# Substitutions in a minibinder against a nuclear transport factor 2 family protein

The target was a nuclear transport factor 2 family protein from Bacillaceae, or possibly one domain of it.

Target sequence: MKPEEKLEIHEVIYKAAHGYDAHNVEMLTACFAEESVMTIRVGGGDLIGPYDGLEAVLNFMKRAMKRQTDKRLHQISNIFFEEEGEEVAVALSSLTLFSTDNETCRLLSTGIYRDEVVKVNGSWKISRRHLDIELPV

Starting minibinder, 77 residues: GVEIRYDPERDVYVFTDSEGEEAVVTAATVRRYLARGRRMRARNPGDPRLVTPLTLTLSIALELSLDEARAAVRQLD

Here is the predicted structure of the unmutated complex.
């Protein structure tokens, strides 16, 4: 996998976070493959999802955008590749999630994304995303 | 608000929002998360904005506001 492709994958991961925070459905749509799947696990608890297919993934995020009254910031860091292929790669990244409302800005949670990314018509897109959210002990 | 029922055959809690969407959480997870939440409240007395494990879980699974999720958790405490 070429260095410029690694940079493209970094940008897709950052745009998925930014698009969610900015309520930018167009940006979010561009980050995910048509057949993408998303799952979430909180504190080693029960699996949330699967959200199977682009429509399901986007609907999950749109419902959250509509219902949530605080401003979320999904800060992404520590991106590295677990697997590097010509058409498929696996990236891990850290999430630091902030919530801001009229009174405070607070650290809501931390987590780890595991993203399988695929090359679709020359562009890298997320095909499978799992988020492990940590809880205080 | 969120309606909560316990299903003894599956040993789960079913959380239903006002739009009819459901989240199912095992009783073991609910118990563990409520215990963690009690510890967090003890360390943060009088914080009405505290986000406990079950609050966060319901906020994600049902796409609730944090206030809606807190209200649901208070029904179990």
């Amino acid at each position: 996998m070429k260095p410029e492709e690694k940079l493209e994958i970094h940008e897709v991961i950052y745009k998925a976070a930014h698009g969610y925070d900015a309520h930018n459905v167009e940006m979010l749509t561009a980050c995910f493959a048509e057949e993408s799947v998303m799952t979430i696990r909180v504190g080693g608890g029960d699996l949330i999802g699967p959200y199977d297919g682009l429509e399901a993934v986007l609907n999950f995020m749109k419902r959250a955008m509509k219902r949530q009254t605080d401003k979320r910031l999904h800060q992404i860091s520590n991106i590295f590749f677990e697997e590097e292929g010509e058409e498929v790669a696996v990236a891990l990244s850290s999430l630091t999630l902030f919530s801001t409302d009229n009174e405070t800005c607070r650290l809501l949670s931390t987590g780890i994304y595991r993203d399988e990314v695929v090359k679709v018509n020359g562009s890298w897109k997320i095909s499978r995303r799992h988020l492990d959210i940590e809880l205080p002990v | 608000g969120v309606e909560i029922r316990y299903d003894p055959e599956r040993d789960v809690y079913v959380f239903t929002d006002s739009e009819g969407e459901e989240a199912v959480v095992t009783a073991a997870t609910v118990r563990r998360y409520l215990a963690r939440g009690r510890r967090m409240r003890a360390r943060n007395p009088g914080d009405p904005r505290l986000v406990t494990p079950l609050t966060l879980t319901l906020s994600i699974a049902l796409e609730l506001s944090l206030d809606e999720a807190r209200a649901a958790v208070r029904q179990l405490d």

The target's site combined a hydrophobic surface (I40, V42, I48, L108, I133, L135) with charged residues, notably D46 in a loop, R63 and R67 on a helix, and R106 on a strand. All structures were predictions, and every binding outcome was inferred from them without measurement. Each variant was built on the running best, and its substitutions were kept only if it improved on that design.

## E68W

E68W, in the binder's third helix, weakened the modelled interaction. The glutamate had formed a salt bridge with target R67, whereas tryptophan found no stable partner. Binder D17 also lost its bridge to target R63, so poorer charge pairing was the likely cause.

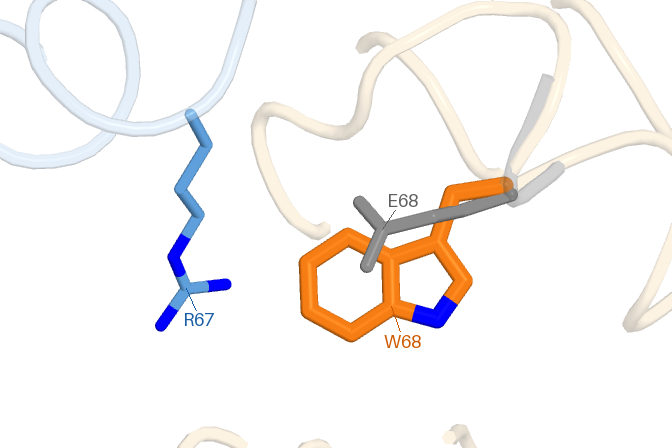
E68W is shown near target R67, with the old side chain in gray, the new one in orange and the target residue in blue. Each close-up shows one of several predicted models, with close polar atoms joined by dashes; some don't hold up in repeat predictions, and the text doesn't count them.

## M40G, R43P, P53L and L64V

The variant combining M40G, R43P, P53L and L64V was predicted to bind far worse. Binder M40 and P53 had rested against target P136 and L135, respectively, while the other two positions made marginal contact. The variant could not be placed reliably. Glycine and proline may have destabilized the binder's first helix, but no substitution was isolated.

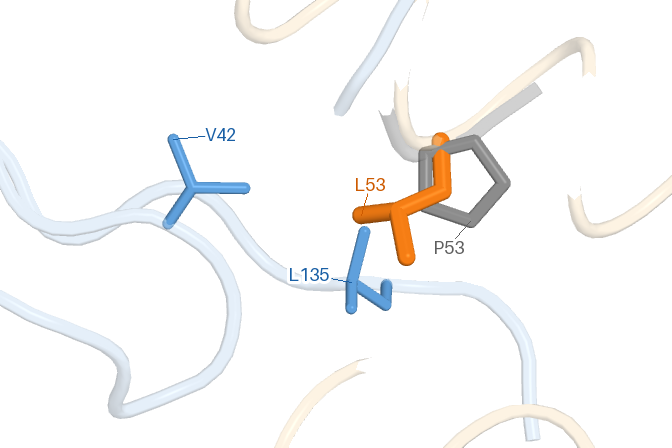
P53L is shown with target V42 and L135.

## V25W and E63V

V25W with E63V underperformed the starting design by a wide margin in silico. Binder V25, on the third strand, had only grazed target D46. Binder loop residue E63 had lain against target F60, R63 and A64, pairing with the arginine's charge. Without a dependable model of the new complex, the contacts could not explain the loss.

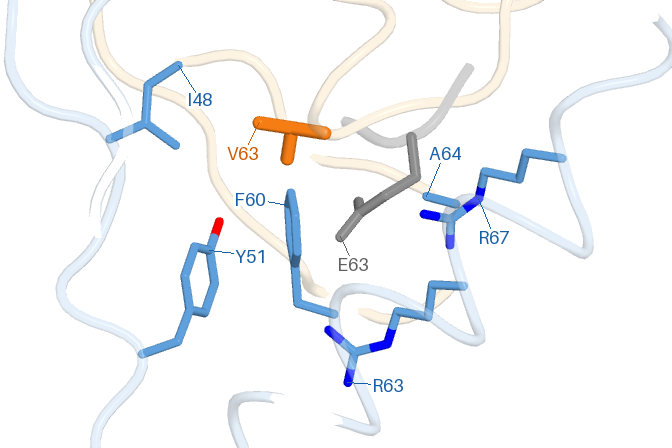
E63V is shown with target residues including F60, R63 and A64.

## D47L, R49K, L62F and L66K

Together, D47L, R49K, L62F and L66K weakened the modelled interaction. Of these binder residues, only R49 had made substantial contact, a backbone hydrogen bond to target R106 that left two positive charges close together. Lysine preserved that charge, but the variant's placement was too uncertain to assign a cause.

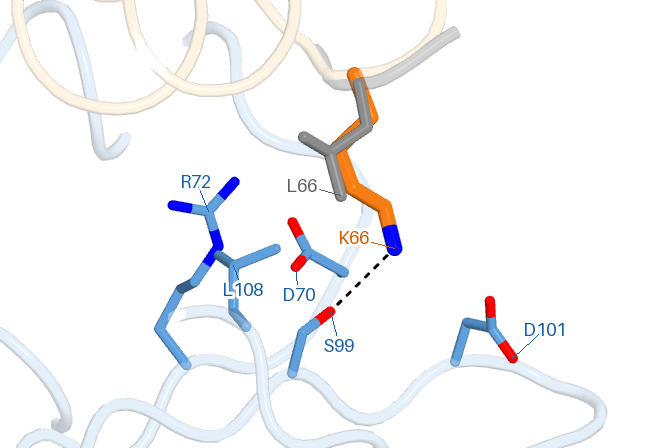
L66K is shown with target D70, R72, S99, D101 and L108.

## R43G

R43G, in the binder's first helix, left predicted binding about the same. The arginine had only brushed target V137, and glycine made no persistent contact, suggesting that this side chain contributed little.

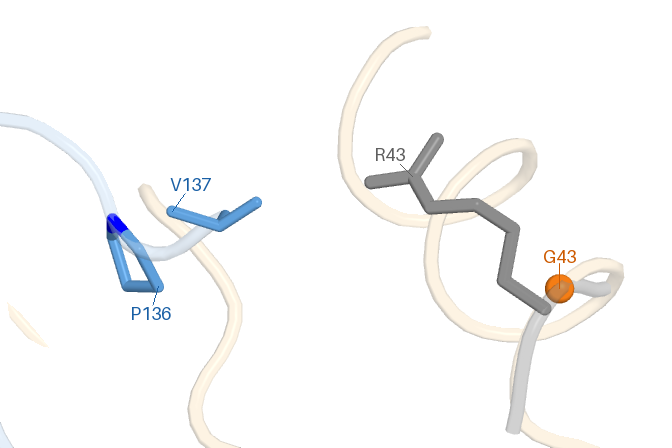
R43G is shown near target P136 and V137.

## E19D and E21D

E19D with E21D performed on a par with the starting design in silico. Binder D19, in a loop, turned marginal contacts with target R63 and R67 into salt bridges. The shorter D21, on the binder's third strand, kept its bridge to R63 but lost its packing there. Neither this rearrangement nor new contacts with target P136 and R106 brought a net gain.

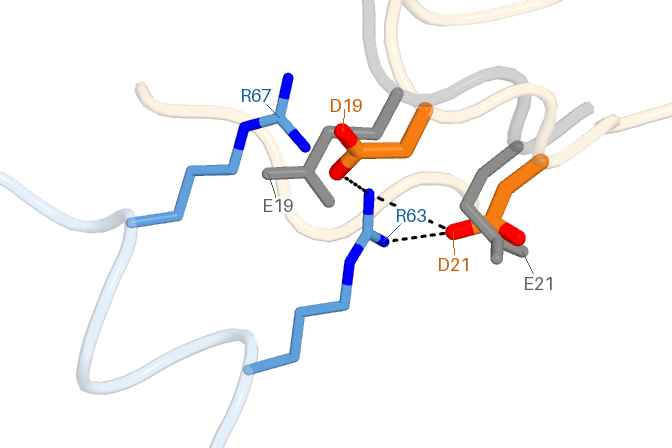
E19D and E21D are shown with target R63 and R67.

## R49E and T57M

The variant carrying R49E and T57M was predicted to bind far better and became the running best. Binder E49 kept the backbone hydrogen bond to target R106 while removing the neighboring positive charge, and binder D47 gained a salt bridge to that arginine. The glutamate did, however, sit near the similarly charged target D101.

In the binder's second helix, M57 packed against target V42 and I48, which threonine had scarcely reached. Both charge relief and fuller hydrophobic contact plausibly helped, though their shares could not be separated.

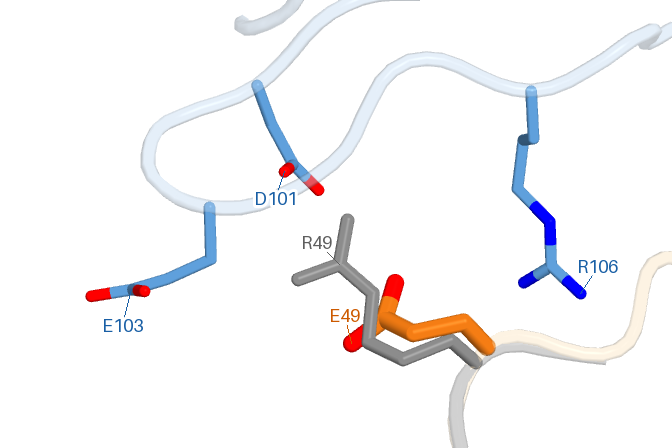
R49E is shown with target D101, E103 and R106.

## V24T

With V24T, the modelled interaction was essentially unchanged. Valine and the similarly shaped threonine both made only glancing contact with target D46 from the binder's third strand.

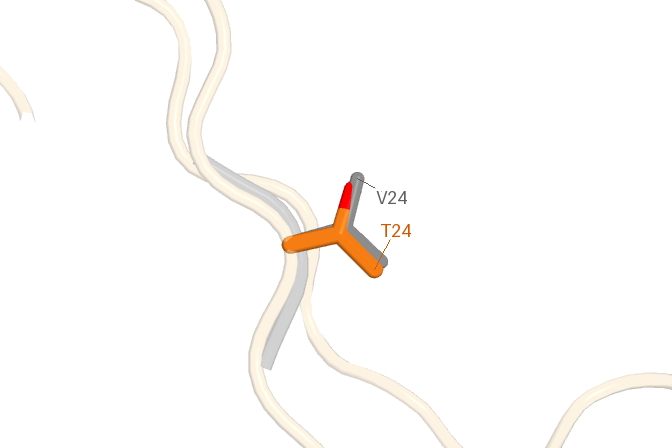
V24T is shown with no target residue close enough to be drawn.

## M40R

M40R matched the running best in silico. Like methionine, arginine leaned on target P136 from the binder's first helix, probably because its long aliphatic stem offered a comparable surface.

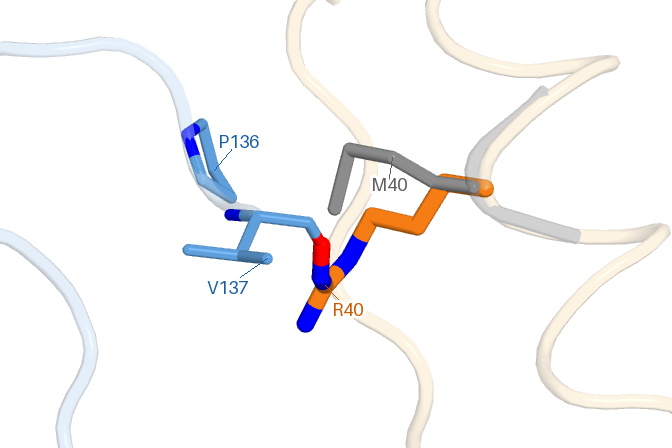
M40R is shown with target P136 and V137.

## S65N

S65N made little difference to predicted binding. In this binder loop, asparagine settled against target Q68 and T69, which serine had only skimmed. Binder L62 lost a backbone hydrogen bond to target R63, possibly offsetting the gain.

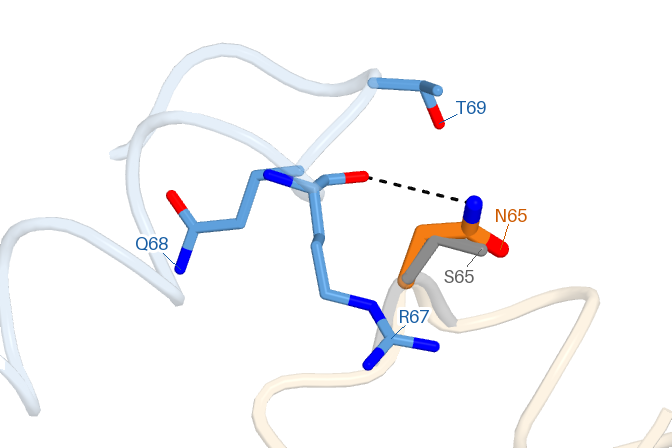
S65N is shown with target R67, Q68 and T69.

## R32E, Y33L, E63Y and S65A

The modelled interaction became far weaker with R32E, Y33L, E63Y and S65A. Binder Y33, in the first helix, had hydrogen-bonded to the backbone of target V42 and contacted target L135, while binder E63 had paired with target R63. The other two positions had been peripheral. Leucine cannot supply tyrosine's hydrogen bond, which may have mattered, but no reliable complex emerged to distinguish the four changes.

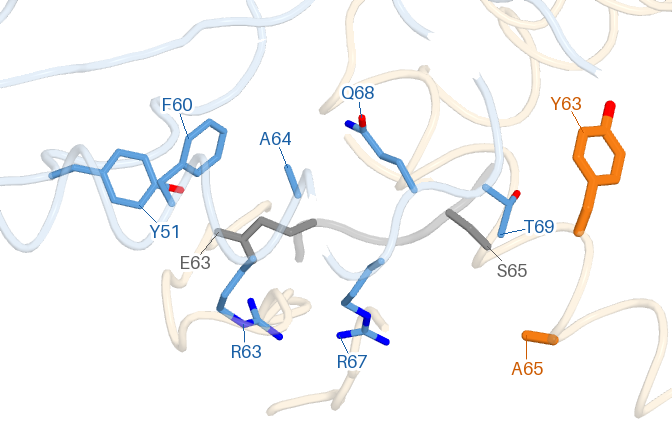
E63Y and S65A are shown near target F60, R63, R67 and Q68, with the variant laid onto the earlier design's pose.

## V25I and T26S

V25I with T26S, both on the binder's third strand, underperformed in silico. Position 25 stayed at the fringe of target D46. Serine retained threonine's hydrogen bonds to D46 but lost the packing against it, as did binder T29. The missing methyl group at position 26 was therefore a plausible cause, although it was not tested alone.

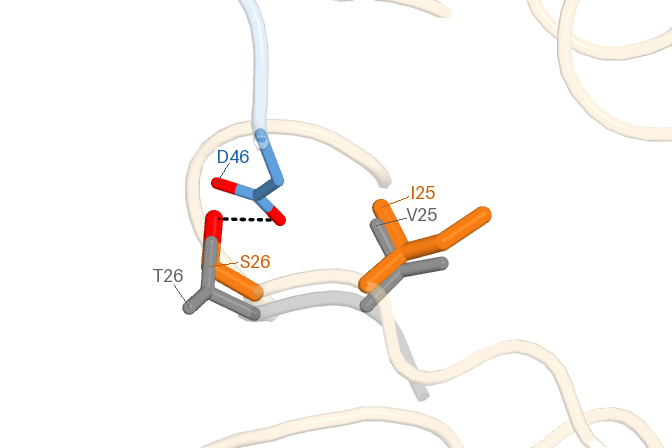
T26S and V25I are shown with target D46.

## E21K, T26I, D47E and E49H

The combination of E21K, T26I, D47E and E49H was predicted to bind about as well as the running best. Binder I26 gave up a side-chain hydrogen bond to target D46 but kept the backbone bond and packing. Binder K21 brought positive charge near target R63, and binder E47 lacked the salt bridge to target R106. Binder H49 traded its backbone bond to R106 for packing and removed the like charge near target D101. Gains and losses may have cancelled.

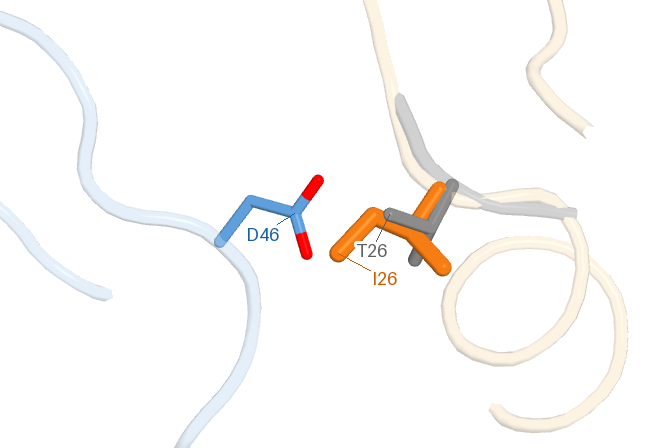
T26I is shown with target D46.

## V25I, E49H, I60V and E63G

V25I, E49H, I60V and E63G together strengthened the modelled interaction, and all four were carried forward. Binder H49 kept the backbone bond to target R106, hydrogen-bonded to target E103, and nestled against both residues and target T104. A largely neutral, polar ring probably suited this patch of mixed charge.

Binder I25 remained peripheral, and binder V60 held target I40 and I48 but no longer reached F60. Binder G63 surrendered the glutamate's packing and its salt bridge to target R63, while binder E21 gained both kinds of contact with that arginine. The bridge from position 63 was thus dispensable here, although no single substitution could be credited.

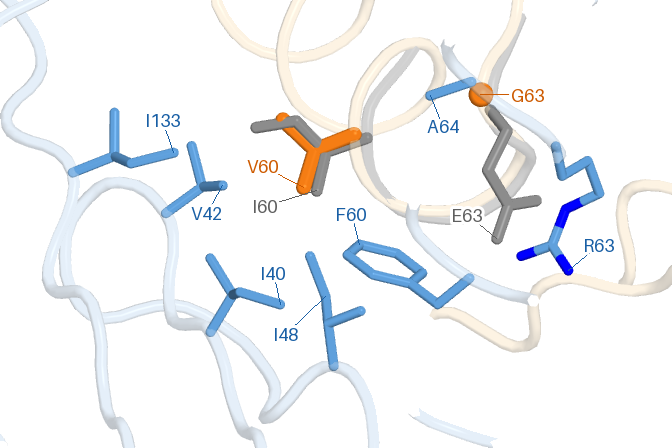
I60V and E63G are shown with target residues including I40, I48, F60 and R63.

## L56S and V60T

The variant with L56S and V60T, both in the binder's second helix, was predicted to bind worse. Leucine had covered target V42 and L108, whereas serine only grazed V42 and I133. Threonine still contacted target I40 and I48 and added V42. Placing two hydroxyl groups at a nonpolar surface, with less bulk at position 56, probably reduced hydrophobic burial.

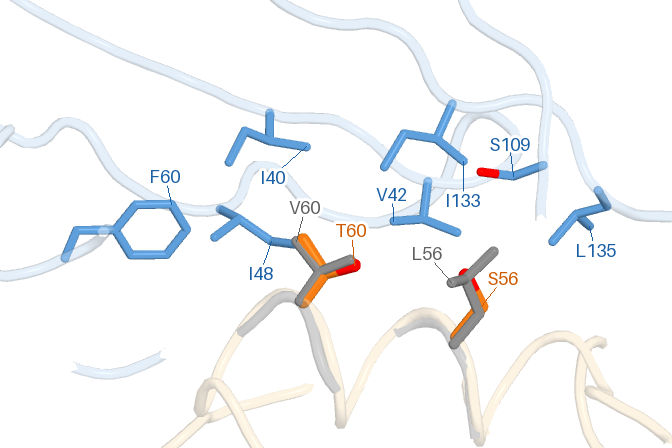
V60T and L56S are shown with target residues including I40, V42, I48 and I133.

## M57Y

M57Y outperformed the running best in silico and was retained. Tyrosine lay against the same target residues as methionine, V42 and I48, while binder S59 and L64 gained backbone hydrogen bonds to target Q68. The broad, rigid ring may have fitted this surface better and adjusted how the second helix sat.

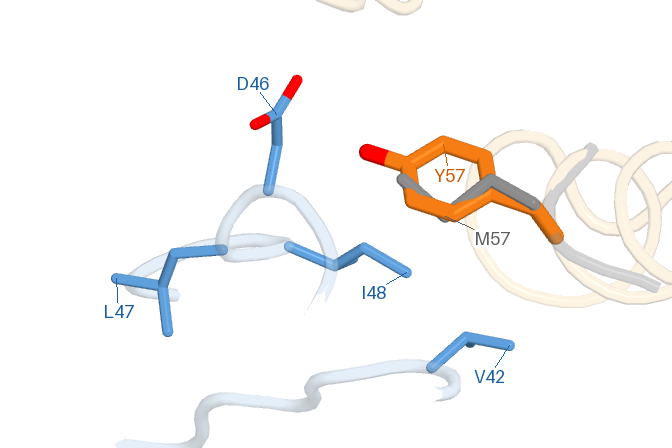
M57Y is shown with target V42, D46, L47 and I48.

## S65A

Predicted binding held steady with S65A. Serine and alanine both made only slight contact with target R67, Q68 and T69, suggesting that the hydroxyl in this binder loop was unimportant.

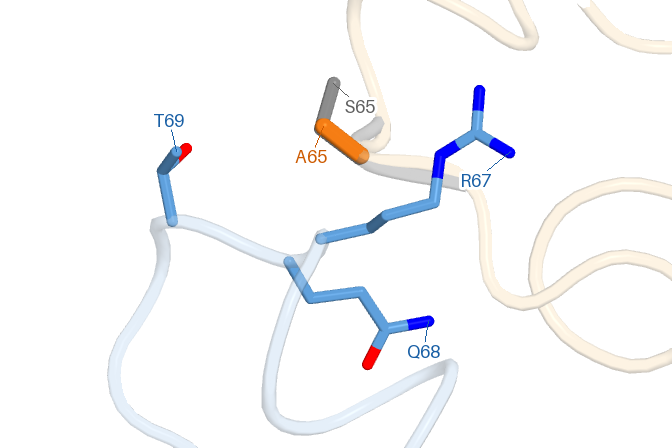
S65A is shown with target R67, Q68 and T69.

## T26S, Y57F, A61N and G63D

T26S, Y57F, A61N and G63D made the modelled interaction far weaker. Binder S26 lost its hold on target D46, and binder F57 kept target I48 but lost V42. Binder N61 exchanged packing against I48 for a hydrogen bond to target Y51, while binder D63 stayed marginal. Contacts from elsewhere in the binder to target K66, L108 and Q68 also disappeared, suggesting a shift of the whole binder that could not be traced to one substitution.

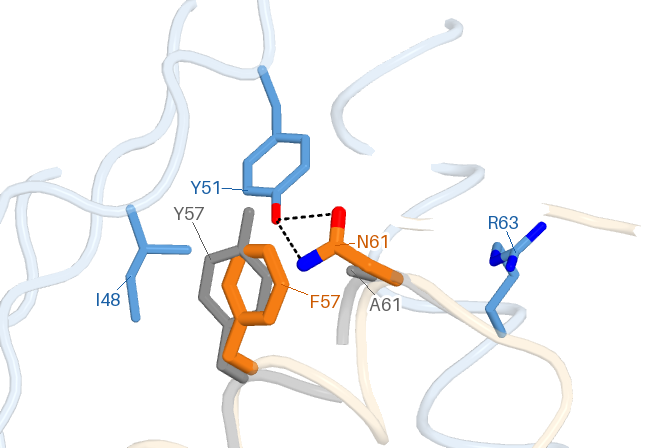
Y57F and A61N are shown with target I48, Y51 and R63, with the old binder laid onto the new pose.

## The design with V25I, R49H, T57Y, I60V and E63G

The best design overall carried these five substitutions. It was predicted to bind far better than the start, with a confidently modelled interface.

Final sequence: GVEIRYDPERDVYVFTDSEGEEAVITAATVRRYLARGRRMRARNPGDPHLVTPLTLYLSVALGLSLDEARAAVRQLD

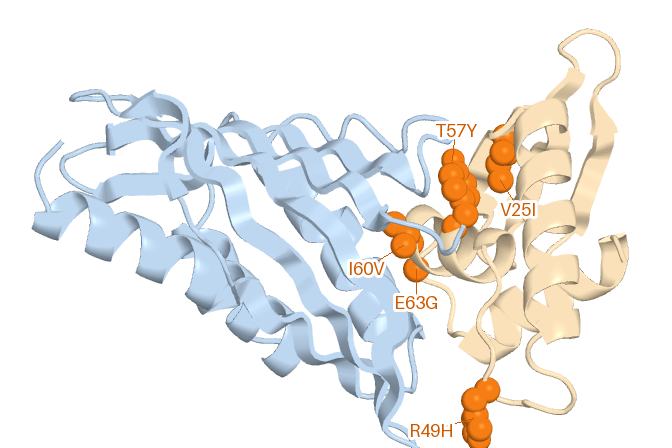
The final complex is shown with the target in pale blue, the binder in pale orange and the side chains that differ from the start as orange spheres.

## What the predictions favored

The predictions favored a hydrophobic face on the binder's second helix, with P53, L56, Y57, V60 and A61 covering target I40, V42, I48, L108 and L135. Tyrosine at position 57 was the only improvement isolated by a single substitution. Alongside this face, binder T26 and T29 held target D46, binder Y33 bonded to the backbone of target V42, and binder S59 and L64 bonded to target Q68. A beta-branched side chain appeared to suit position 26.

Around that core, the models favored acidic binder residues (D17, E19, E21, E68) facing target R63, K66 and R67, with binder D47 and a largely neutral H49 beside target R106. Binder positions 24, 40, 43 and 65 tolerated the single substitutions tried, and position 63 accepted glycine.

The predictions argued against replacing binder E68 with tryptophan. On the less certain evidence of combined substitutions, they also disfavored serine at binder position 26, positive charge at 49, and small polar side chains at 56, 60 and 61.